# Shaping a minibinder against an N-acetyltransferase domain

The target is an N-acetyltransferase domain-containing protein, possibly just one domain of it. Its binding site spans a helix, neighboring strands and loops, mixing nonpolar patches with many positively charged side chains.

Target sequence: MHLTFETTDNPDPKDERFIETHLSAFNDADVGASGKRQLSVFVRDGTGTVAAGISGYTAWGWLYVQRLWVSESLRGQRMAGRMLEQAEREAIARGCHGAFIDTFNPSAAKAYLRQGYHPFGALDDFPAGRSRIFLQKRLGEGSGRR

The first baseline is a 65-residue minibinder: NPHEFDEEEFLAVLEAEEGGSVSPEYPREMVRFHIELAKKQGWTREDLKALLASDDPFAPVPAKQ

The two are predicted to dock like this:
């Protein structure tokens, strides 16, 4: 069989889907379906515009908080913690037992530590001059002991 | 010396910001985490105090020294 190695920064979406589809099929057979579901928390102002929010997903019993933003007008109100509490409550209702977040922003890390997340890993210079910190929290009844 | 870090000083800053109802264990983890980060970044004691006194998850972060 003749094989060609293609390295690209502009892949065909069809080829990306092929890899995703086959990896997902293998993982489903190996460990069961991921149960992946989007999870978002939006805080809206009086015009209906998002002023703060979380986006992420749950899969395999874990919440991944991918993005968290708070508009300047809502800062100083513990909004990150309030939104995380909402996301965690929904994740628990879905049967999740854990949540994790990553950030290179030390001020954001403070908010996550306040909400009960704990550092478990770091990557230096991601970006240059900063460490990217990974934090986790056990969710659900009886999990606070861990 | 602006690069010396006393854990108890920063615990006091954090307790003042939190308003007094938080478990002592969590603030100590936060202070230790940020002291180690400040050492790595070359921040001053004053830089770290400002960060820990803020309730803004997007507050300015001092540049690496």

Every complex here is a computed model, and every binding outcome a prediction rather than a measurement. Each candidate is built from the current baseline and compared with it.

## The first helix and the tail

What follows from changing the binder's E to Y at position 18, D to N at 56, F to L at 58 and K to R at 64? On the target, E18 forms salt bridges with R78 and R114, D56 pairs with R75, F58 rests on L68, W69, V70 and R75, and K64 touches G129. The candidate is predicted to impair binding. It has no reliable placement, though losing two acids beside arginines is a plausible cause.

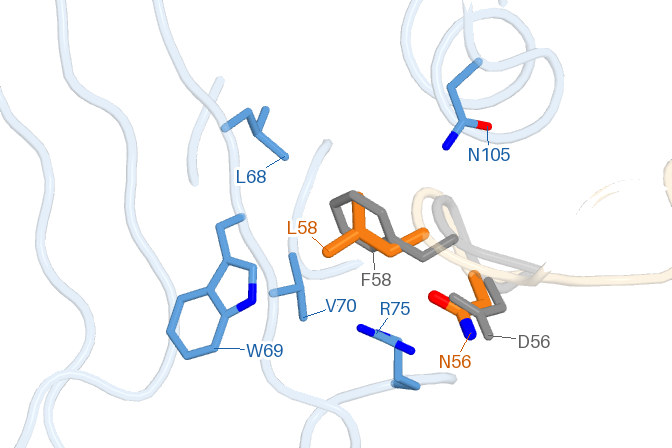
F to L at 58 and D to N at 56 near target L68, W69, V70 and R75, with old side chains gray, new ones orange and target residues blue. The close-ups each come from a single predicted structure, whose polar contacts are dashed; the text goes by what most predictions agree on, which may be fewer bonds.

How about F to E at position 58 with A to V at 59, whose backbone hydrogen-bonds to target S107? The pair is predicted to destabilize the complex. The binding geometry is uncertain, but a charge may suit F58's largely nonpolar patch poorly.

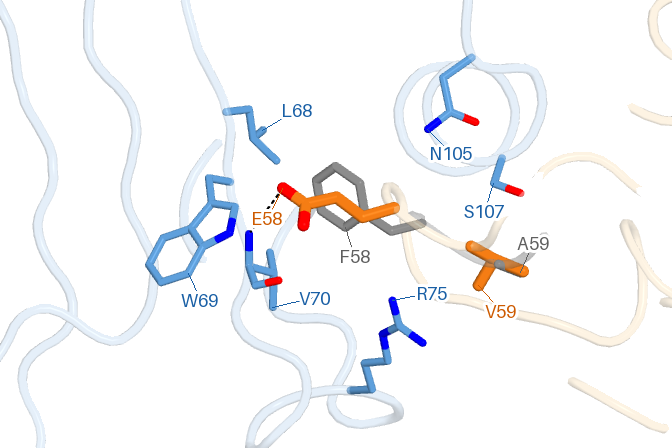
F to E at 58 and A to V at 59 near target W69, V70 and S107.

Can the binder take L to I at position 14, which grazes target K110, with E to Q at 18? Predicted binding is impaired, and no dependable arrangement emerges. Glutamine keeps glutamate's shape without its charge, so lost attraction to target R78 and R114 may contribute.

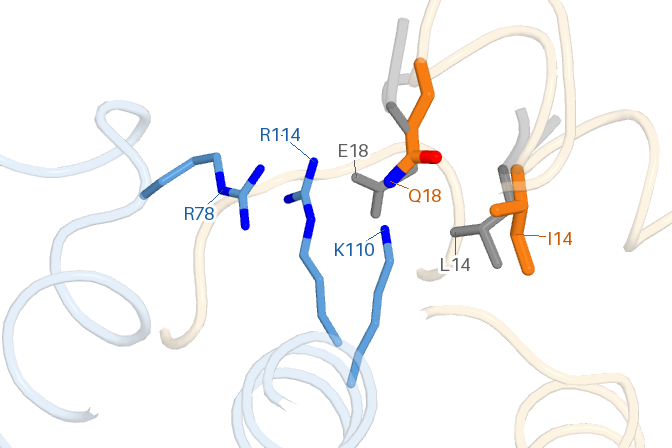
L to I at 14 and E to Q at 18 near target R78, K110 and R114.

## Around the target's helix

What does L to N at position 52 do, where the binder's backbone hydrogen-bonds to target K110? It is predicted to destabilize the complex, leaving the docking uncertain. A backbone bond does not explain this; perhaps leucine supports the binder's own fold.

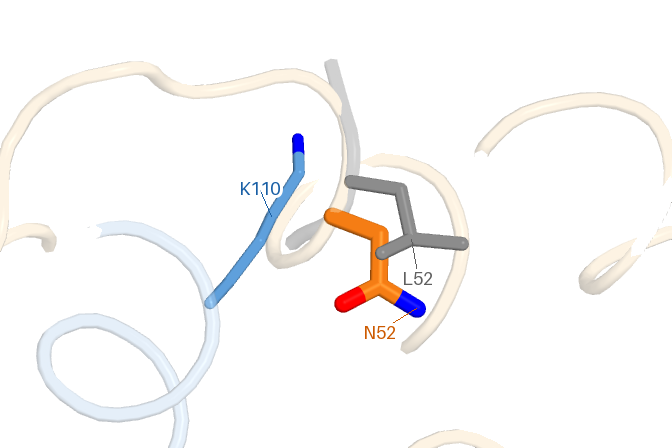
L to N at 52 near target K110.

And H to F at position 34, where histidine hydrogen-bonds to the backbone of target P106 and leans on K110? This mutation is predicted to improve binding and enters the baseline. F34 lies against target P106, K110 and L113. Covering nonpolar surface, including lysine's carbon chain, apparently outweighs the lost hydrogen bond and a few contacts lost elsewhere.

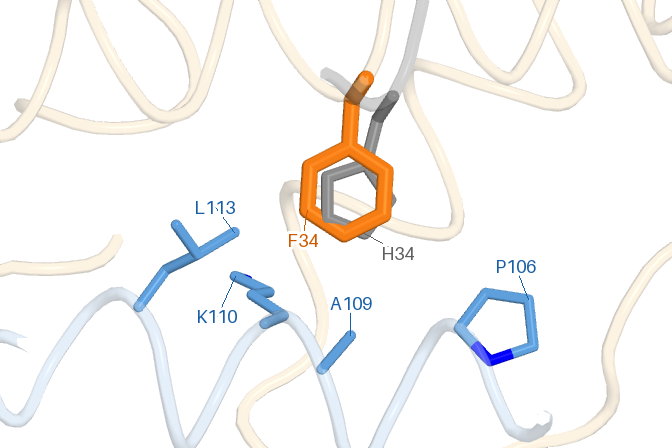
H to F at 34 beside target P106, K110 and L113.

What comes of M to K at position 30, F to L at 34, K to R at 40 and D to F at 56? Binder M30 and F34 cover the target's helix around K110 and L113, K40 pairs with target D124, and D56 touches target R75. Together they are predicted to impair binding severely. No trustworthy placement remains, but K30 would bring positive charge toward target K110 and R114.

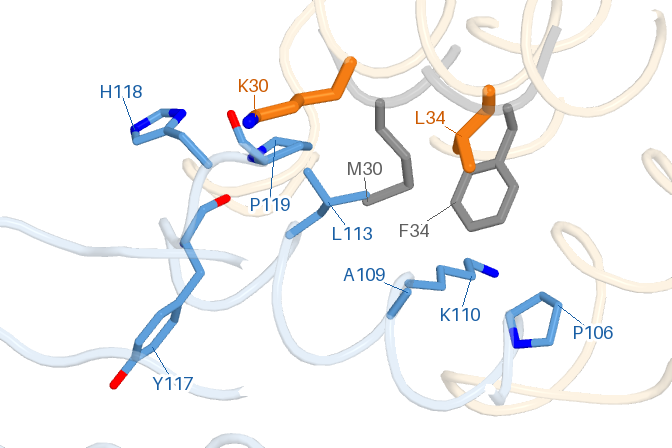
M to K at 30 and F to L at 34 near target P106, K110 and L113, with the designs superimposed.

How does the binder fare with E to D at position 17, Y to A at 26, L to P at 51 and P to N at 57? On the target, E17 pairs with R78 and R114, Y26 touches G116, L51 brushes P106, S107 and K110, and P57's backbone bonds to N105 and A108. The complex is predicted to be greatly destabilized, its geometry unresolved. Adding proline to a helix and removing it from a loop could both disturb the binder's shape.

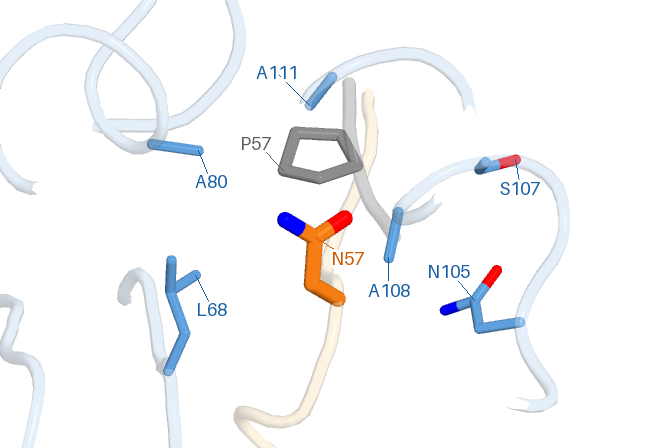
P to N at 57 near target N105 and A108, with the designs superimposed.

Is A to L at position 59, the backbone partner of target S107, a gain or a loss? It is predicted to impair binding. That bond survives and binder L51 gains one to target K110, but binder V61 leaves target R130. The extra bulk may displace the tail.

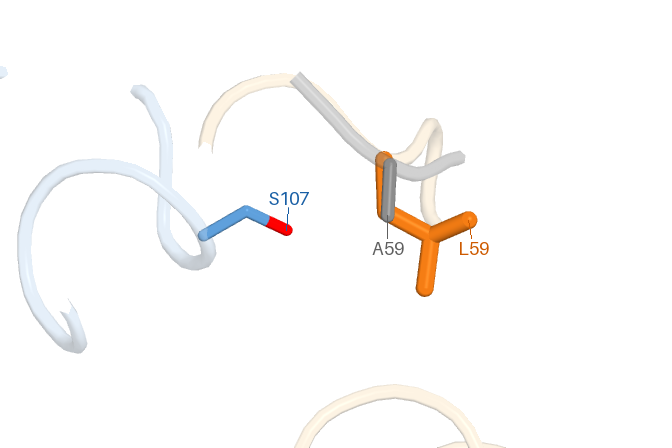
A to L at 59 beside target S107.

## The strands and flanking loops

What about E to L at position 18, E to K at 29, F to H at 34 and F to L at 58? On the target, E18 holds R78 and R114, E29 hydrogen-bonds to H118, F34 covers the helix, and F58 meets W69, V70 and R75. A large loss of binding is predicted, with no convincing placement. Undoing F34 probably contributes, since histidine has already compared unfavorably there.

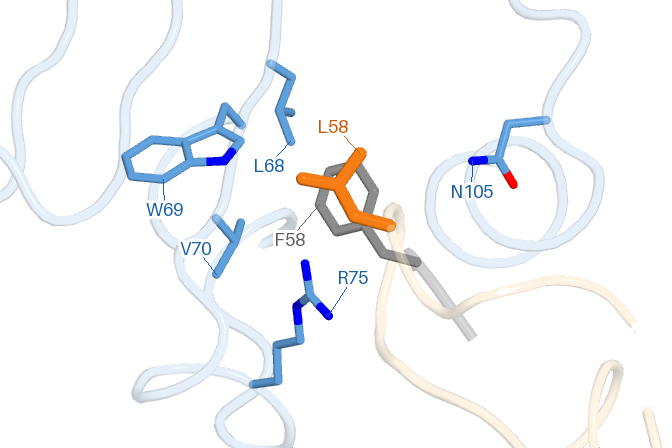
F to L at 58 near target W69, V70 and R75.

What happens with Y to R at position 26, which touches target G116, and V to T at 61, which rests on target P106 and R130? The pair is predicted to stabilize the complex, and both join the baseline. R26 hydrogen-bonds to target H118 and the backbones of L113 and Y117, while binder E29 loses its hold on H118. T61 keeps valine's contacts and adds a hydrogen bond to target R130. Either mutation's new bonds could explain the gain.

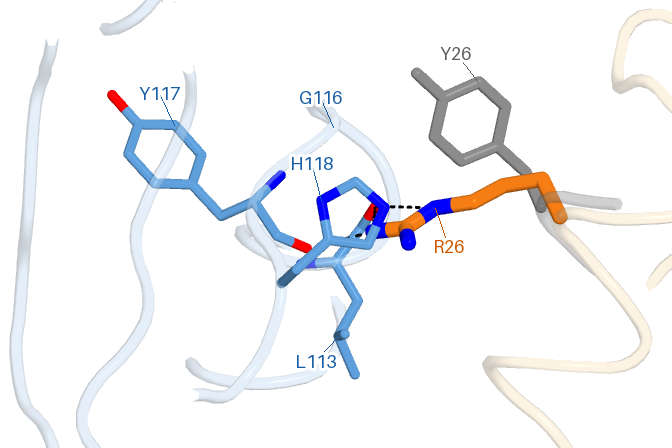
Y to R at 26 beside target L113, G116, Y117 and H118.

Where do E to Q at position 18, Q to M at 41, L to I at 52 and F to H at 58 lead? On the target, E18 pairs with two arginines, Q41 skims G129 through S131, L52's backbone binds K110, and F58 covers L68 through V70 and R75. Binding is predicted to be impaired. M41 and I52 change little, and H58 trades target L68 for a bond to V70's backbone. Q18 loses both salt bridges, while binder R26 and T61 shed hydrogen bonds, probably the greater costs.

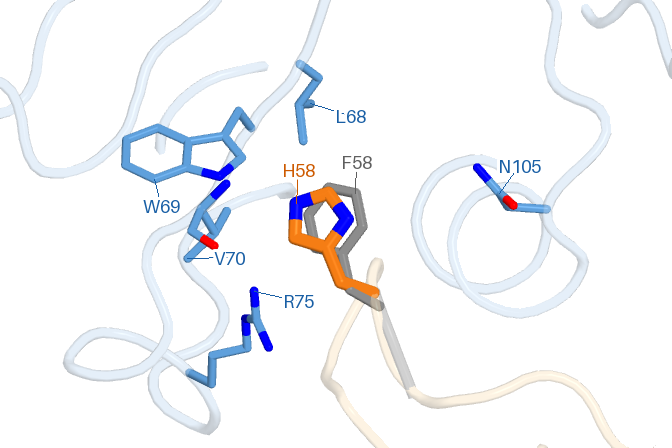
F to H at 58 near target L68, W69, V70 and R75.

What if the mutations are R to S at position 26, D to E at 55, F to D at 58 and T to E at 61? On the target, R26 bonds around H118, D55 pairs with R78 and R114, F58 covers the strand around W69, and T61 bonds to R130. They are predicted to destabilize the complex sharply. The binder shifts: S26 loses steady contact, E55 and E61 only graze the target, and D58 swaps its packing for a bond to target G76's backbone. Added acids seem no substitute for fit.

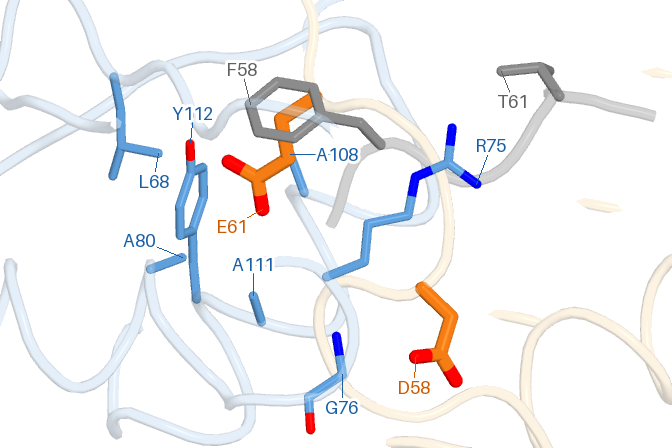
F to D at 58 and T to E at 61 near target L68, R75, G76 and Y112, with the designs superimposed.

## The charged side chains

What results from L to G at position 14, E to D at 17, F to G at 33 and D to N at 55? On the target, L14 grazes K110, E17 and D55 both pair with R78 and R114, and F33 covers L113, P119 and I133. Predicted binding is heavily impaired, and no placement is credible. Glycines may loosen both helices, while N55 cannot form salt bridges.

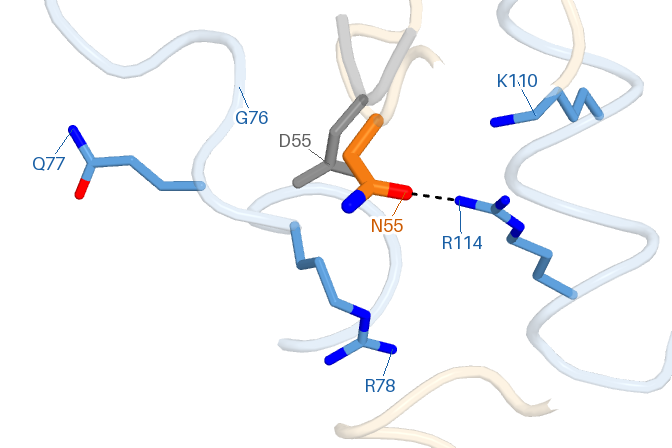
D to N at 55 near target G76, R78 and R114.

How do E to H at position 17, P to A at 27, E to M at 29 and Q to Y at 41 compare? On the target, E17 pairs with R78, K110 and R114, P27 has no lasting contact, E29 skims H118, and Q41 brushes G129 through S131. This candidate is predicted to improve binding greatly and becomes the baseline. H17 gives up the salt bridges, and A27 still makes no steady contact. M29 meets target L113, Y41 lies on target R130 and bonds to S131's backbone, and binder S21 and V22 reach target R78 and R114, respectively. Broader packing may be responsible, though no mutation can be singled out.

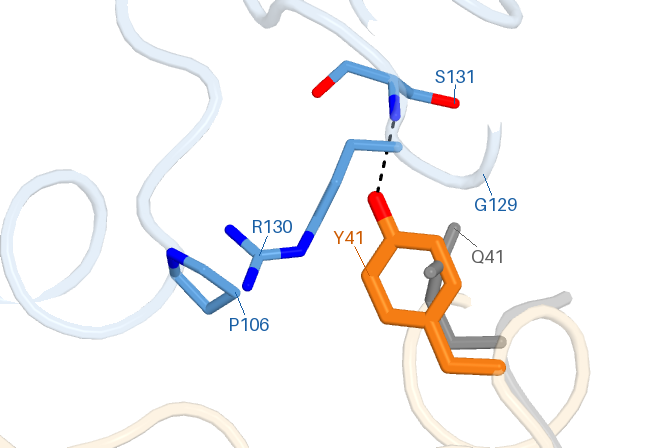
Q to Y at 41 beside target G129, R130 and S131.

What is the effect of L to M at position 14, E to R at 18, D to E at 55 and F to L at 58? On the target, L14 grazes K110, E18 and D55 share R78 and R114, and F58 covers L68 through V70 and R75. Strong destabilization of the complex is predicted. M14 loses contact, R18 touches target R114 without salt bridges, E55 keeps only its bridge to R114, and L58 reaches only target W69 and V70. Poorer charge matching and thinner packing probably add up.

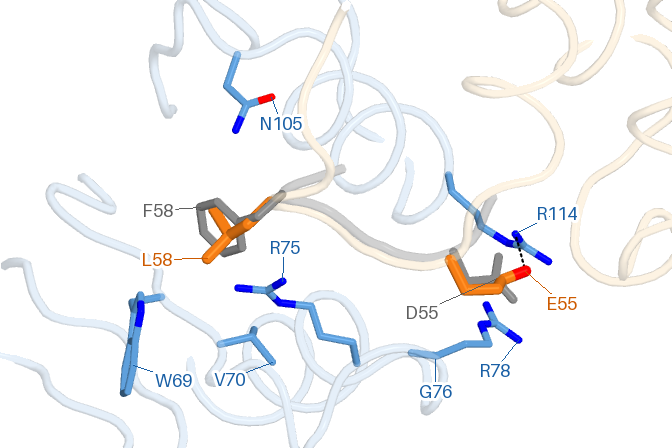
F to L at 58 and D to E at 55 near target W69, V70, R78 and R114.

Does K to E at position 40 matter, given lysine's salt bridge with target D124 and hydrogen bond to S131? Predicted binding is essentially unchanged, so the baseline keeps K40. E40 retains the S131 bond while sitting near D124's like charge, suggesting that this salt bridge contributes little.

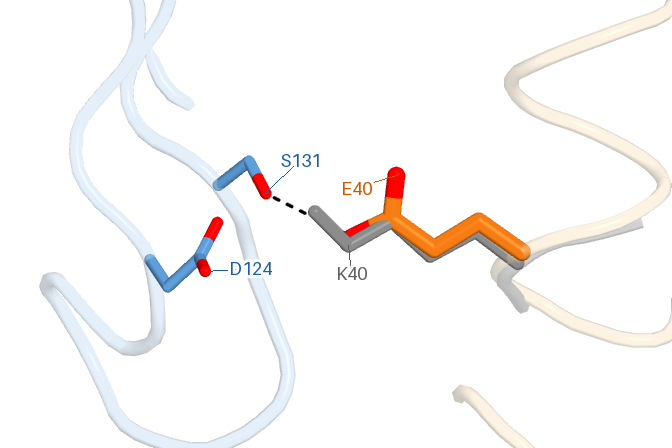
K to E at 40 beside target D124 and S131.

## The whole interface

The best design carries H17, R26, A27, M29, F34, Y41 and T61, and is predicted to bind far better than the start: NPHEFDEEEFLAVLEAHEGGSVSPERARMMVRFFIELAKKYGWTREDLKALLASDDPFAPTPAKQ

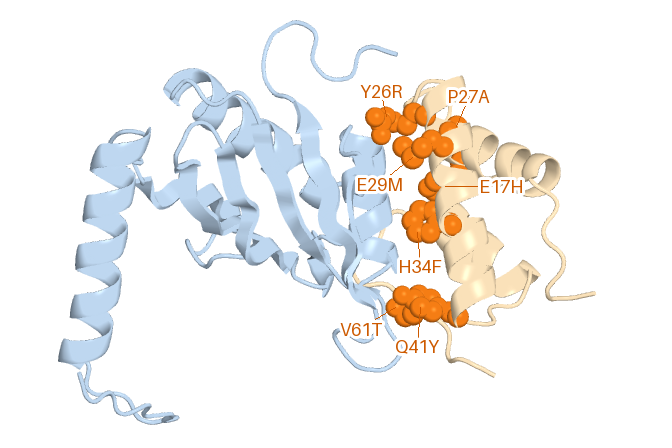
The final complex, with the target pale blue, the binder pale orange and side chains differing from the start as orange spheres.

The predictions favor nonpolar binder side chains at 29, 30, 33 and 34 around target L113, with the clearest evidence for F34. They favor F58 on the strand around target W69, and acidic E18 and D55 facing target R78 and R114, although these were only varied alongside other mutations. With the same caveat, they favor hydrogen-bonding R26 near target H118, and aromatic Y41 and small, polar T61 at target R130.

They argue against asparagine at binder position 52, extra bulk at 59, and probably acids at 58 or glycine and proline within the helices. Not every salt bridge needs keeping: predicted binding holds up without those of binder E17 and K40.